# Side-chain swaps in a minibinder against a Corynebacterium RES domain-containing protein

The target is a RES domain-containing protein from Corynebacterium.

Target sequence: MGVEHFVNETEHLTRLRAQLLTGQAPTPLQLLTAWTRSGHPELLMPQERWIDLFNNAHMPTPDQPVNVYRGAHVDEWTYQHYGMSWTTSRQAAVIFARQRHEVRTVLTATAPVGAILVDCEAVYARARAQGLRLSTAEPEVIVDPLLITDVRQVPERSRTDRLGIESIINRRRIL

Starting binder sequence: MVIKVDDLSFDTISKLKDLMKFTADYWEKKGTGDPKLIKLIRKLSKMSAIELYNYFKKNPDDLQKVIEAVWEVLEAAQKE

Backbone model:
């Protein structure tokens, strides 16, 4: 990881910070980009402030409960201290958990209505419908972790899951 | 805004290790920065995520110093 990588990630946060200092309301896409592309959004401001921003930004959110997964650092489970970035894809969570050298576990929950602050795919779909050209859509959702109460571990599954993970890691597209 | 270690996910704590190393490397290359803070950052960057969590839980002022240092260096590097 080189100097240019950290600088590029940080530019997303410095732009958001400047908007907030001047009282300018960020668009859903601007806010989502700062969260997803910066690598360290919580160093700008705490989860509570991010939750407030997402709630006030008119983000697209599901209108029904959604099953969500997270390839979480094992200490999130141990200390019941969950991050906000989850996915609707079990396989994506398993892949993410296997890519890291740190000990990880796959967590799952059913997020009730209101617990998902952002449907990231829906944000990108809205932006594309308005004529913006966007290269990727993620099955990511941003969750208020205080609103989920049934978090469970999903054990690592079969040999088939491991083979699928190894194929994707060898392509290096998820990193 | 004041950030407490409990406001950070373990993923962010792990990322902070990398950012601390970058910050110390940047200051040493430029010949700038507070030598005491550089020494602290080097020590902390070698800790595990849980060790770093426990350290910042006991030393919240150091977390603030480290976050401010990281931001200062990242902003300086952006202007280059």
């Amino acid at each position: 990881m080189g100097v240019e990588h950290f600088v590029n990630e940080t530019e997303h946060l410095t732009r958001l910070r400047a908007q907030l200092l001047t009282g300018q309301a960020p668009t859903p896409l601007q806010l989502l980009t700062a969260w997803t592309r910066s690598g360290h959004p919580e160093l700008l401001m705490p989860q509570e402030r991010w939750i407030d921003l997402f709630n006030n930004a008119h983000m697209p959110t599901p209108d029904q409960p959604v099953n969500v997964y997270r390839g979480a650092h094992v200490d999130e489970w141990t200390y019941q201290h969950y991050g906000m970035s989850w996915t609707t894809s079990r396989q994506a969570a398993v892949i993410f958990a296997r890519q890291r050298h740190e000990v990880r576990t796959v967590l799952t929950a059913t997020a009730p209505v209101g617990a998902i602050l952002v449907d990231c795919e829906a944000v990108y779909a809205r932006a594309r419908a308005q004529g913006l050209r966007l290269s990727t859509a993620e099955p990511e959702v941003i969750v208020d972790p205080l609103l989920i109460t049934d978090v469970r571990q999903v054990p690592e599954r079969s040999r088939t899951d491991r083979l699928g993970i190894e194929s994707i890691i060898n392509r290096r597209r998820i990193l | 805004m004041v950030i407490k270690v409990d406001d950070l996910s373990f993923d962010t704590i792990s990322k902070l290790k990398d950012l601390m190393k970058f910050t110390a490397d940047y200051w040493e290359k430029k010949g700038t920065g507070d030598p005491k803070l550089i020494k602290l950052i080097r020590k902390l960057s070698k800790m595990s995520a849980i060790e770093l969590y426990n350290y910042f839980k006991k030393n919240p002022d150091d977390l603030q110093k480290v976050i401010e240092a990281v931001w200062e260096v990242l902003e300086a590097a952006q202007k280059e």

Every structure described here, and every gain, loss or lack of change, is a computational estimate rather than a measurement.

## Q78F

The predicted interface after Q78F is plausibly less stable. Gln78, in the binder's fourth helix, lies against target Val7. Phenylalanine keeps that contact and reaches target Glu11, while binder Ser14 loses its hydrogen bond to target Glu102. An aromatic ring beside a carboxylate may be a poor exchange for a polar amide. The starting design remains the running best.

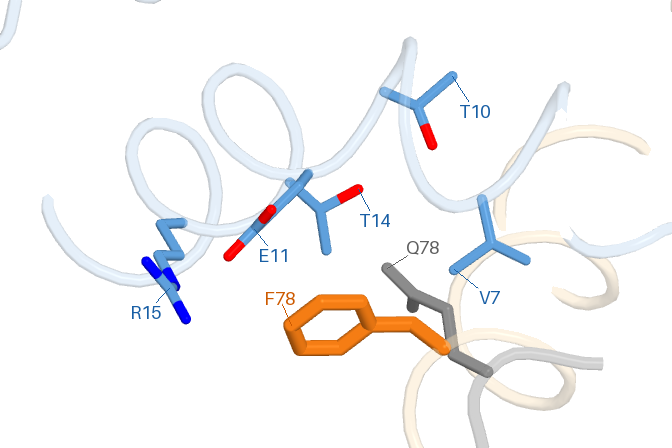
Q78F near target Val7, Thr10, Glu11 and Thr14, with the old side chain gray, the new one orange and target residues blue. Only one of the repeated predictions is pictured each time, with dashes for its possible hydrogen bonds; some don't hold up in repeat predictions, and the text doesn't count them.

## Y53F

Compared with the running best, Y53F is predicted to enhance affinity for the target. Tyr53, in the binder's third helix, has no lasting target contact. Without the hydroxyl, the ring just grazes target His81, and binder Asp6 loses its backbone hydrogen bond to that histidine. These small shifts do not explain the gain. Phe53 is carried forward.

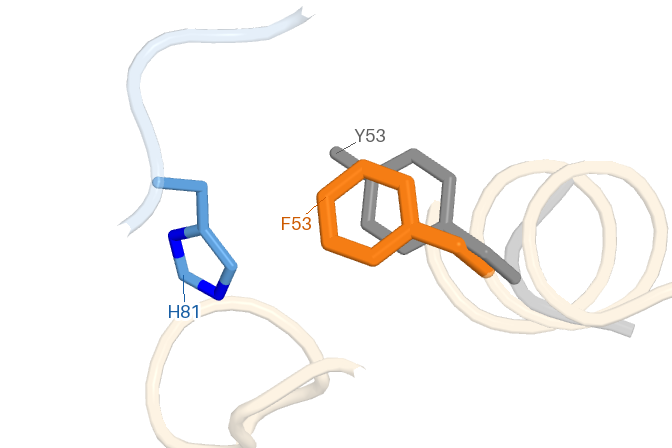
Y53F beside target His81.

## L16V

The L16V mutant is expected to leave the binder less able to bind the target. Leu16, in the first helix, rests against target Leu43, and valine does too. Because the partner is unchanged, the likely cause is a looser fit, with the shorter, β-branched residue filling less space and favoring a helix less. Leu16 stays.

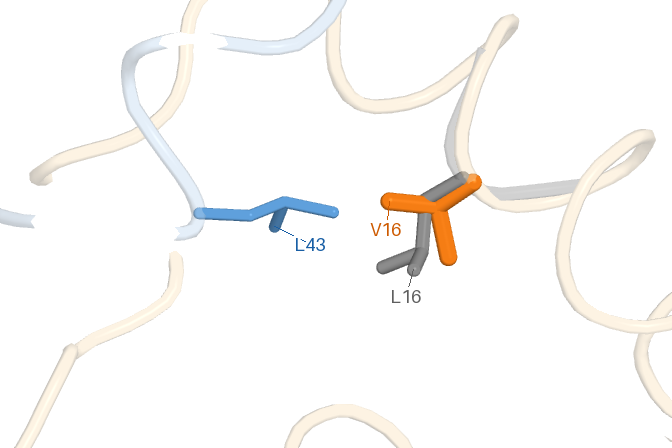
L16V next to target Leu43.

## V2E+S14H+K46G

After V2E+S14H+K46G, the modelled interface is plausibly more stable. In the binder's first helix, Ser14 only brushes target His73 and Glu102, whereas His14 settles against His73. Binder position 2, in the opening loop, skims target Pro46 both before and after, and position 46, in the second helix, stays clear of the target.

Elsewhere, binder Met1 reaches target Arg49, binder Asp7 meets target Gln47, and binder Asp11 forms a hydrogen bond to target His73. The new contact between histidines is an appealing explanation, but no swap is tested alone. All three enter the running best.

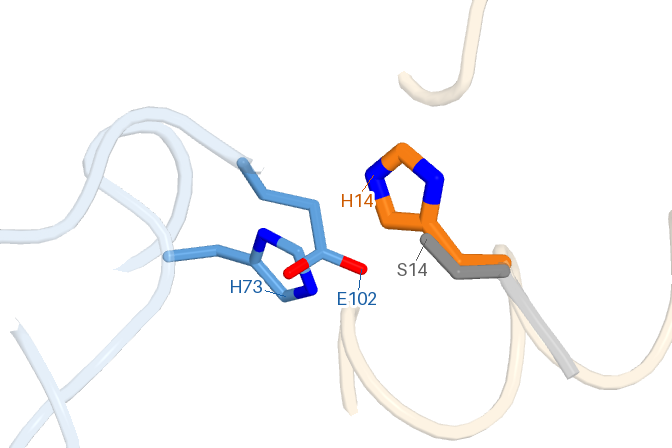
S14H with target His73 and Glu102.

## T12I+Q78L

Relative to the running best, T12I+Q78L is predicted to reduce affinity. Thr12, in the binder's first helix, donates a hydrogen bond to target Glu42 and lies against Leu43. Isoleucine adds contact with target His40 but cannot make that bond. Binder Gln78, here touching target Val7 and Thr10 and hydrogen-bonded to Thr14, becomes a leucine that touches Val7 and Glu11.

Binder Asp11 also leaves target His73, although binder Asp6 regains its backbone bond to target His81. The added nonpolar surface apparently fails to repay the lost polar interactions, and neither swap is kept.

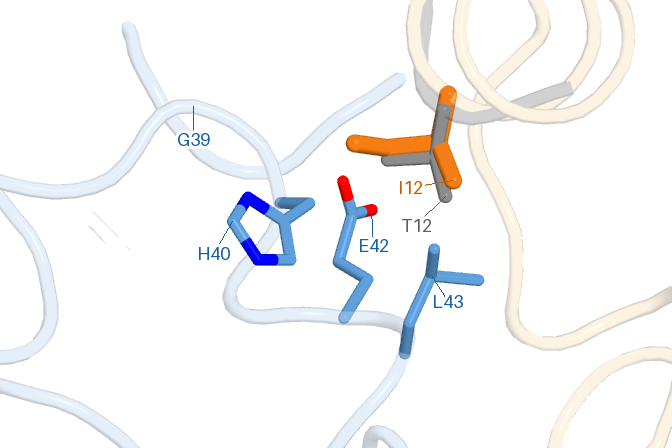
T12I among target Gly39, His40, Glu42 and Leu43.

## S9H+Q78Y

The S9H+Q78Y mutant is expected to be far less able to bind. Ser9, just before the binder's first helix, holds target Glu42 through both backbone and side-chain hydrogen bonds, an arrangement that a bulky imidazole may disrupt. Tyr78 again replaces the binder's amide near target Val7 with a ring. The mutant cannot be placed reliably on the target, so its contacts are unknown, and it is dropped.

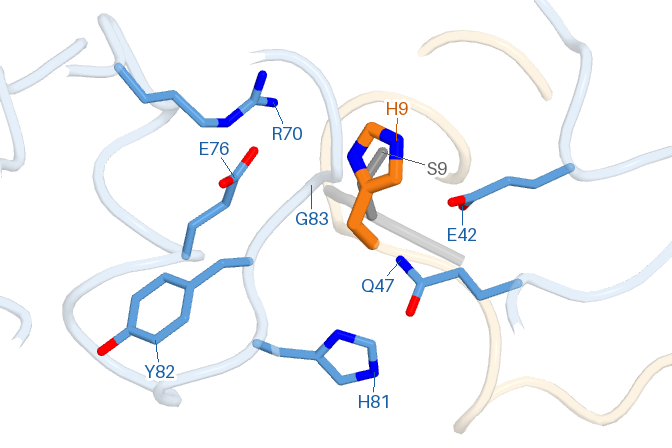
S9H with target Glu42, Arg70, Glu76 and His81.

## V5I+N54F

The computed interface after V5I+N54F is plausibly more stable. Asn54, in the binder's third helix, has no persistent partner, but Phe54 lies against target Tyr79. In the opening loop, Ile5 touches target His81 as lightly as valine does.

Binder Asp7 gains a hydrogen bond to the backbone of target Gln47, while binder Met1 and Phe10 lose contact with target Arg49 and Tyr79, respectively. Covering the tyrosine with a new aromatic ring may drive the gain, though that swap is not isolated. Both join the running best.

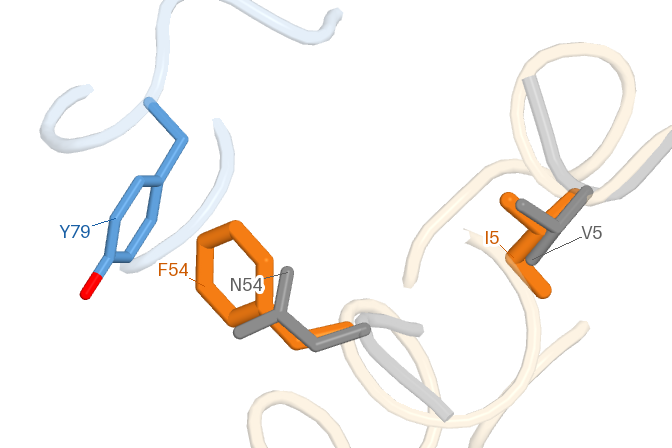
V5I+N54F, with target Tyr79.

## I5T+D7P

Against the running best, I5T+D7P is predicted to reduce affinity sharply. Both swaps fall in the binder's opening loop. Thr5 loses the faint contact with target His81. Asp7 lies along target Pro46 and Gln47 and bonds to the latter's backbone, whereas Pro7 instead contacts His81 and makes a backbone hydrogen bond there.

Binder Ile3 loses target Leu43, Met45 and Pro46, suggesting that the loop has shifted off this hydrophobic patch. A new contact between binder Lys15 and target His40 does not appear to compensate, and the pair is discarded.

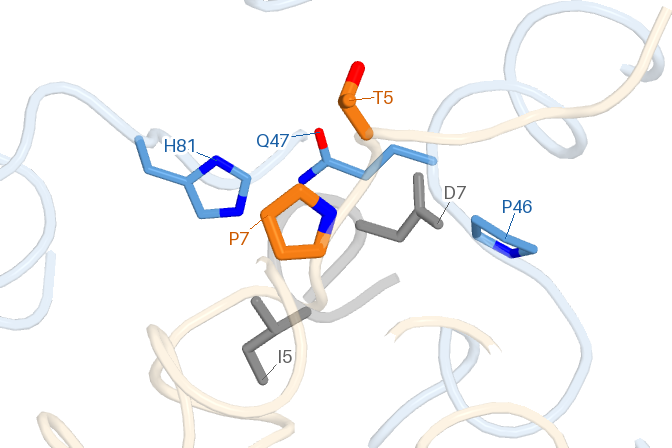
I5T+D7P near target Pro46, Gln47 and His81.

## D6E+F53R+Q78K

The D6E+F53R+Q78K mutant is predicted to leave the binder much less able to bind. Binder Phe53 now sits against target His81, and arginine gives up that contact. Glu6 grazes His81 just as aspartate does, and Lys78 still meets target Val7. In the binder's loop, Ile3 loses target Pro46 and Asp7 lets go of target Gln47. Losing the ring and loosening the loop could both contribute. The running best is unchanged.

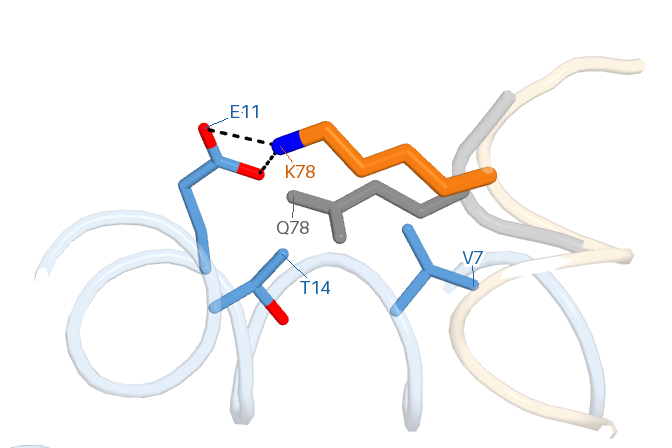
Q78K near target Val7, Glu11 and Thr14, with the old binder superimposed on the new pose.

## D18K+L19N+E75K

After D18K+L19N+E75K, the predicted interface is plausibly far less stable. In the running best, Asp18 and Leu19 of the first helix lie against target Phe6, with Leu19 also touching His40, and Glu75 of the fourth helix forms a salt bridge with target Arg17. No dependable binding pose emerges for the mutant. Asn19 would put a polar group on a nonpolar surface, and Lys75 would turn attraction into repulsion. None of the swaps is retained.

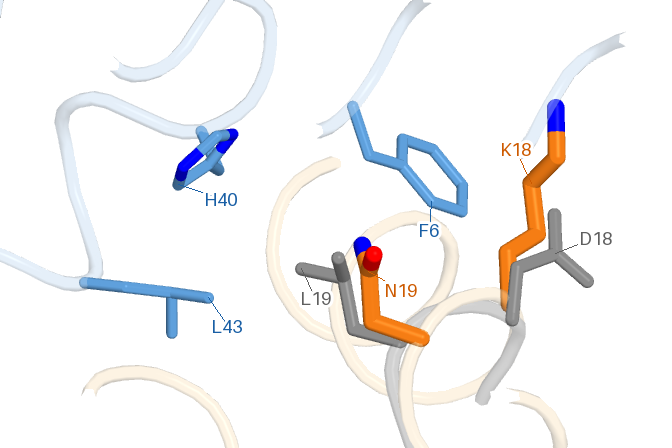
D18K and L19N near target Phe6, His40 and Leu43, with the mutant overlaid on the earlier design's pose.

## I3K+D11W+L74I

Compared with the running best, I3K+D11W+L74I is predicted to reduce affinity greatly. Binder Asp11, in the first helix, makes salt bridges with target Arg70 and Arg104, which tryptophan cannot replace. Lys3 would bring a charge to target Leu43, Met45 and Pro46, and Ile74 reshapes the fourth-helix side chain that meets target Phe6, Thr10 and His40. The mutant's placement is too uncertain to separate these effects, and it is set aside.

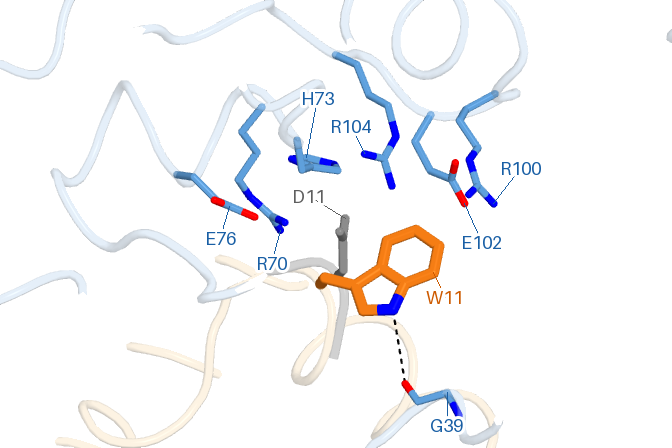
D11W among target Arg70, His73, Glu76, Glu102 and Arg104.

## I3G+K15I+F53V

The I3G+K15I+F53V mutant is expected to bind far less well. Lys15, in the binder's first helix, lies along target Phe6 and Gly39 and pairs its charge with Glu9. Isoleucine could offer only the nonpolar part of that role. Gly3 removes the side chain covering target Leu43, Met45 and Pro46, and Val53 removes the ring beside target His81. With no trustworthy pose, each remains only a possible cause. The mutant is not kept.

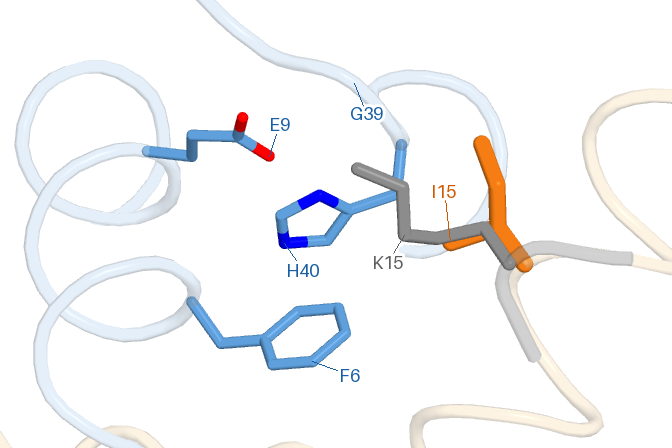
K15I with target Phe6, Glu9, Gly39 and His40.

## D7T+S9H+L74R

The modelled interface after D7T+S9H+L74R is plausibly much less stable. The swaps replace binder residues that engage target Pro46 and Gln47 (Asp7), Glu42 (Ser9), and Phe6, Thr10 and His40 (Leu74). As with the earlier His9 mutant, the binder has no reliable placement. That recurrence casts suspicion on His9, although a large, charged Arg74 against target Phe6 could be equally disruptive. The running best stands.

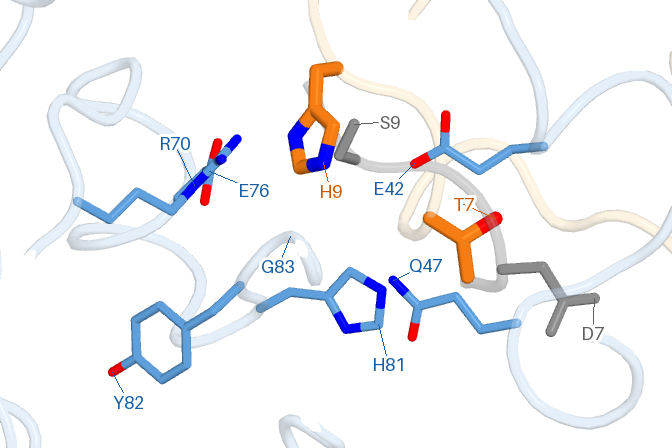
D7T and S9H near target Glu42, Gln47 and His81.

## F53R+F54K+L74I

Relative to the running best, F53R+F54K+L74I is predicted to lower affinity substantially. The binder's third-helix phenylalanines cover target His81 and Tyr79, whereas Arg53 and Lys54 find no stable partner. Ile74 keeps target Thr10 but loses Phe6 and His40.

Binder Phe10 returns to target Tyr79 and Lys15 reaches target His40, but Ile3 and Asp7 again lose target Pro46 and Gln47, respectively. The pattern suggests that the target's rings prefer close nonpolar cover, and the swaps are rejected.

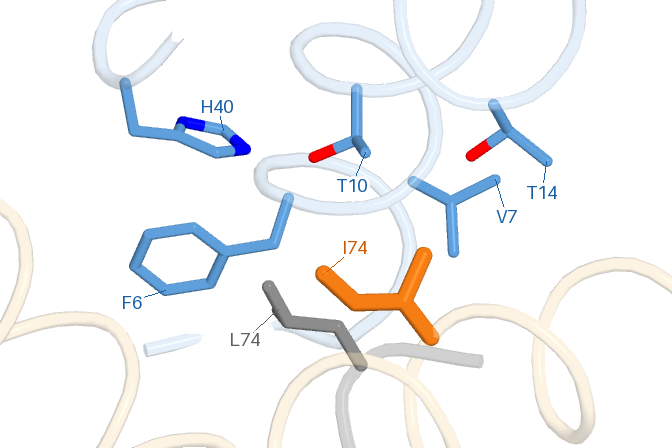
L74I among target Phe6, Val7, Thr10 and His40.

## L8M+D11P

The L8M+D11P mutant is expected to be much less able to bind. Pro11 touches target Glu76 and removes the like-charge clash that binder Asp11 has with it, but forfeits the salt bridges to target Arg70 and Arg104. In the binder's loop, Met8 keeps leucine's contact with target Leu43 and its backbone bond to His81, but loses Glu42.

Binder Ile3 and Asp7 again slip from target Pro46 and Gln47, while binder Asp6, Lys15 and Gln78 gain target His81, His40 and Thr14, respectively. Both mutants lacking Asp11 fare poorly, which is consistent with an important role for its charge. Neither swap is kept.

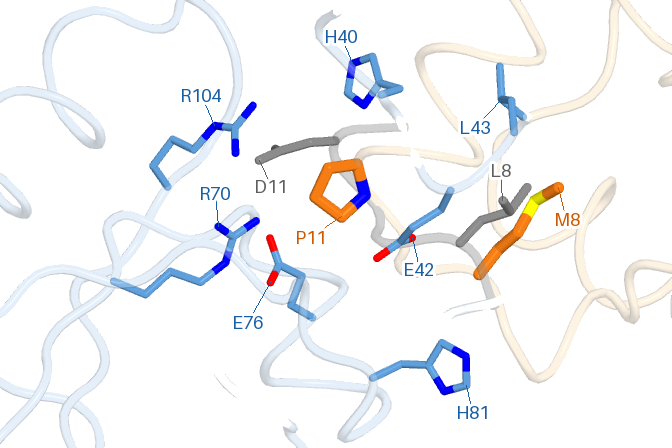
L8M+D11P with target Glu42, Leu43, Arg70, Glu76 and Arg104.

## F10D+D18E+L19Y

After F10D+D18E+L19Y, the computed interface is plausibly far less stable. Phe10, in the binder's first helix, lies among target His73, Asp75, Glu76 and His81. Aspartate would remove the ring and add negative charge beside acidic residues. Glu18 and Tyr19 enlarge the side chains facing target Phe6 and may crowd it. The pose is too uncertain to check either idea, and the running best is retained.

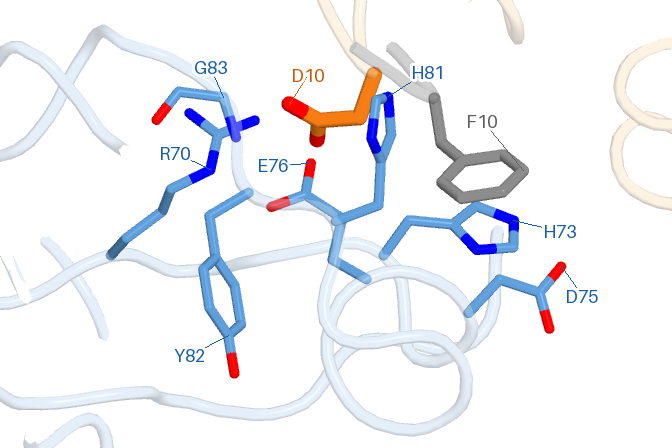
F10D near target His73, Asp75, Glu76 and His81, with the mutant overlaid on the earlier design's pose.

## D6M

Compared with the running best, D6M is predicted to leave affinity about the same. Asp6, in the binder's opening loop, only skims target His81, while methionine makes fuller contact with it. Extra contact at this spot seems to add little, and Asp6 stays.

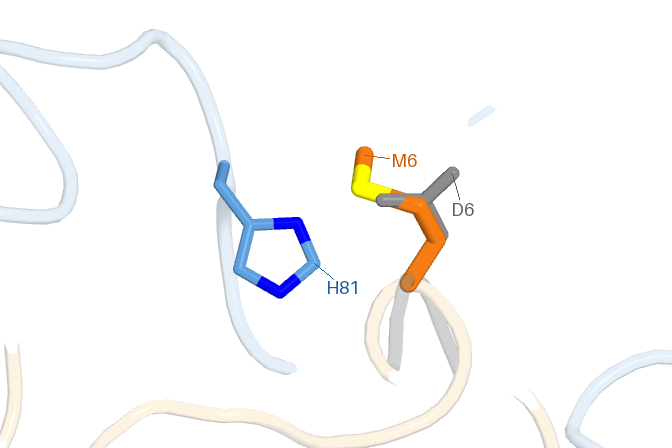
D6M beside target His81.

## The final design

The best design overall carries V2E+V5I+S14H+K46G+Y53F+N54F. It is predicted to bind far better than the starting design, and its interface is modelled with confidence.

Final binder sequence: MEIKIDDLSFDTIHKLKDLMKFTADYWEKKGTGDPKLIKLIRKLSGMSAIELFFYFKKNPDDLQKVIEAVWEVLEAAQKE

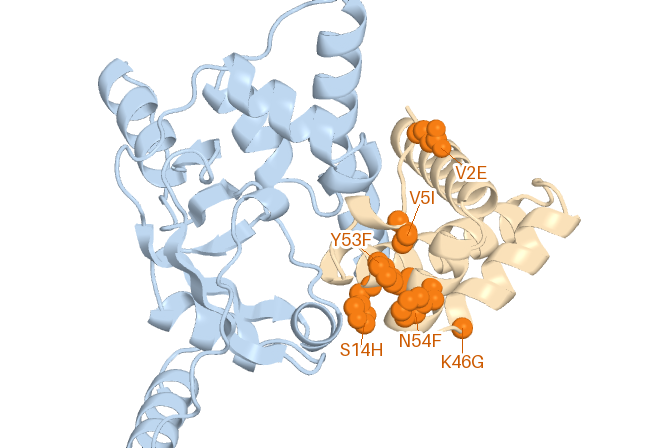
The whole final complex, with the target pale blue, the binder pale orange and the side chains that differ from the start as orange spheres.

## What this target wants from a binder

The predictions favor hydrophobic cover for target Leu43 and Phe6. Binder Ile3, Leu8, Leu16, Ile67 and Trp71 surround the former, with Trp71 also bonding to its backbone, while Leu19 and Leu74 meet the latter. Ring-bearing side chains appear to suit the target's His73, Tyr79 and His81, which binder Phe10, His14, Phe53 and Phe54 cover between them.

The favored designs also keep specific polar partners: small hydroxyl residues at binder positions 9 and 12 for target Glu42, Asp7 for the target's Gln47 backbone, Asp11 for target Arg70 and Arg104, Lys15 for target Glu9, and Glu75 for target Arg17. Many of these positions are changed only in combination, so their individual weights remain uncertain.

The predictions argue against shortening Leu16 to valine or replacing Gln78 with phenylalanine, and, more tentatively, against bulk at position 9, proline at 7 or 11, charges in place of hydrophobic contacts, and the loss of salt bridges. Added contact alone, as at position 6, is not enough to raise predicted affinity.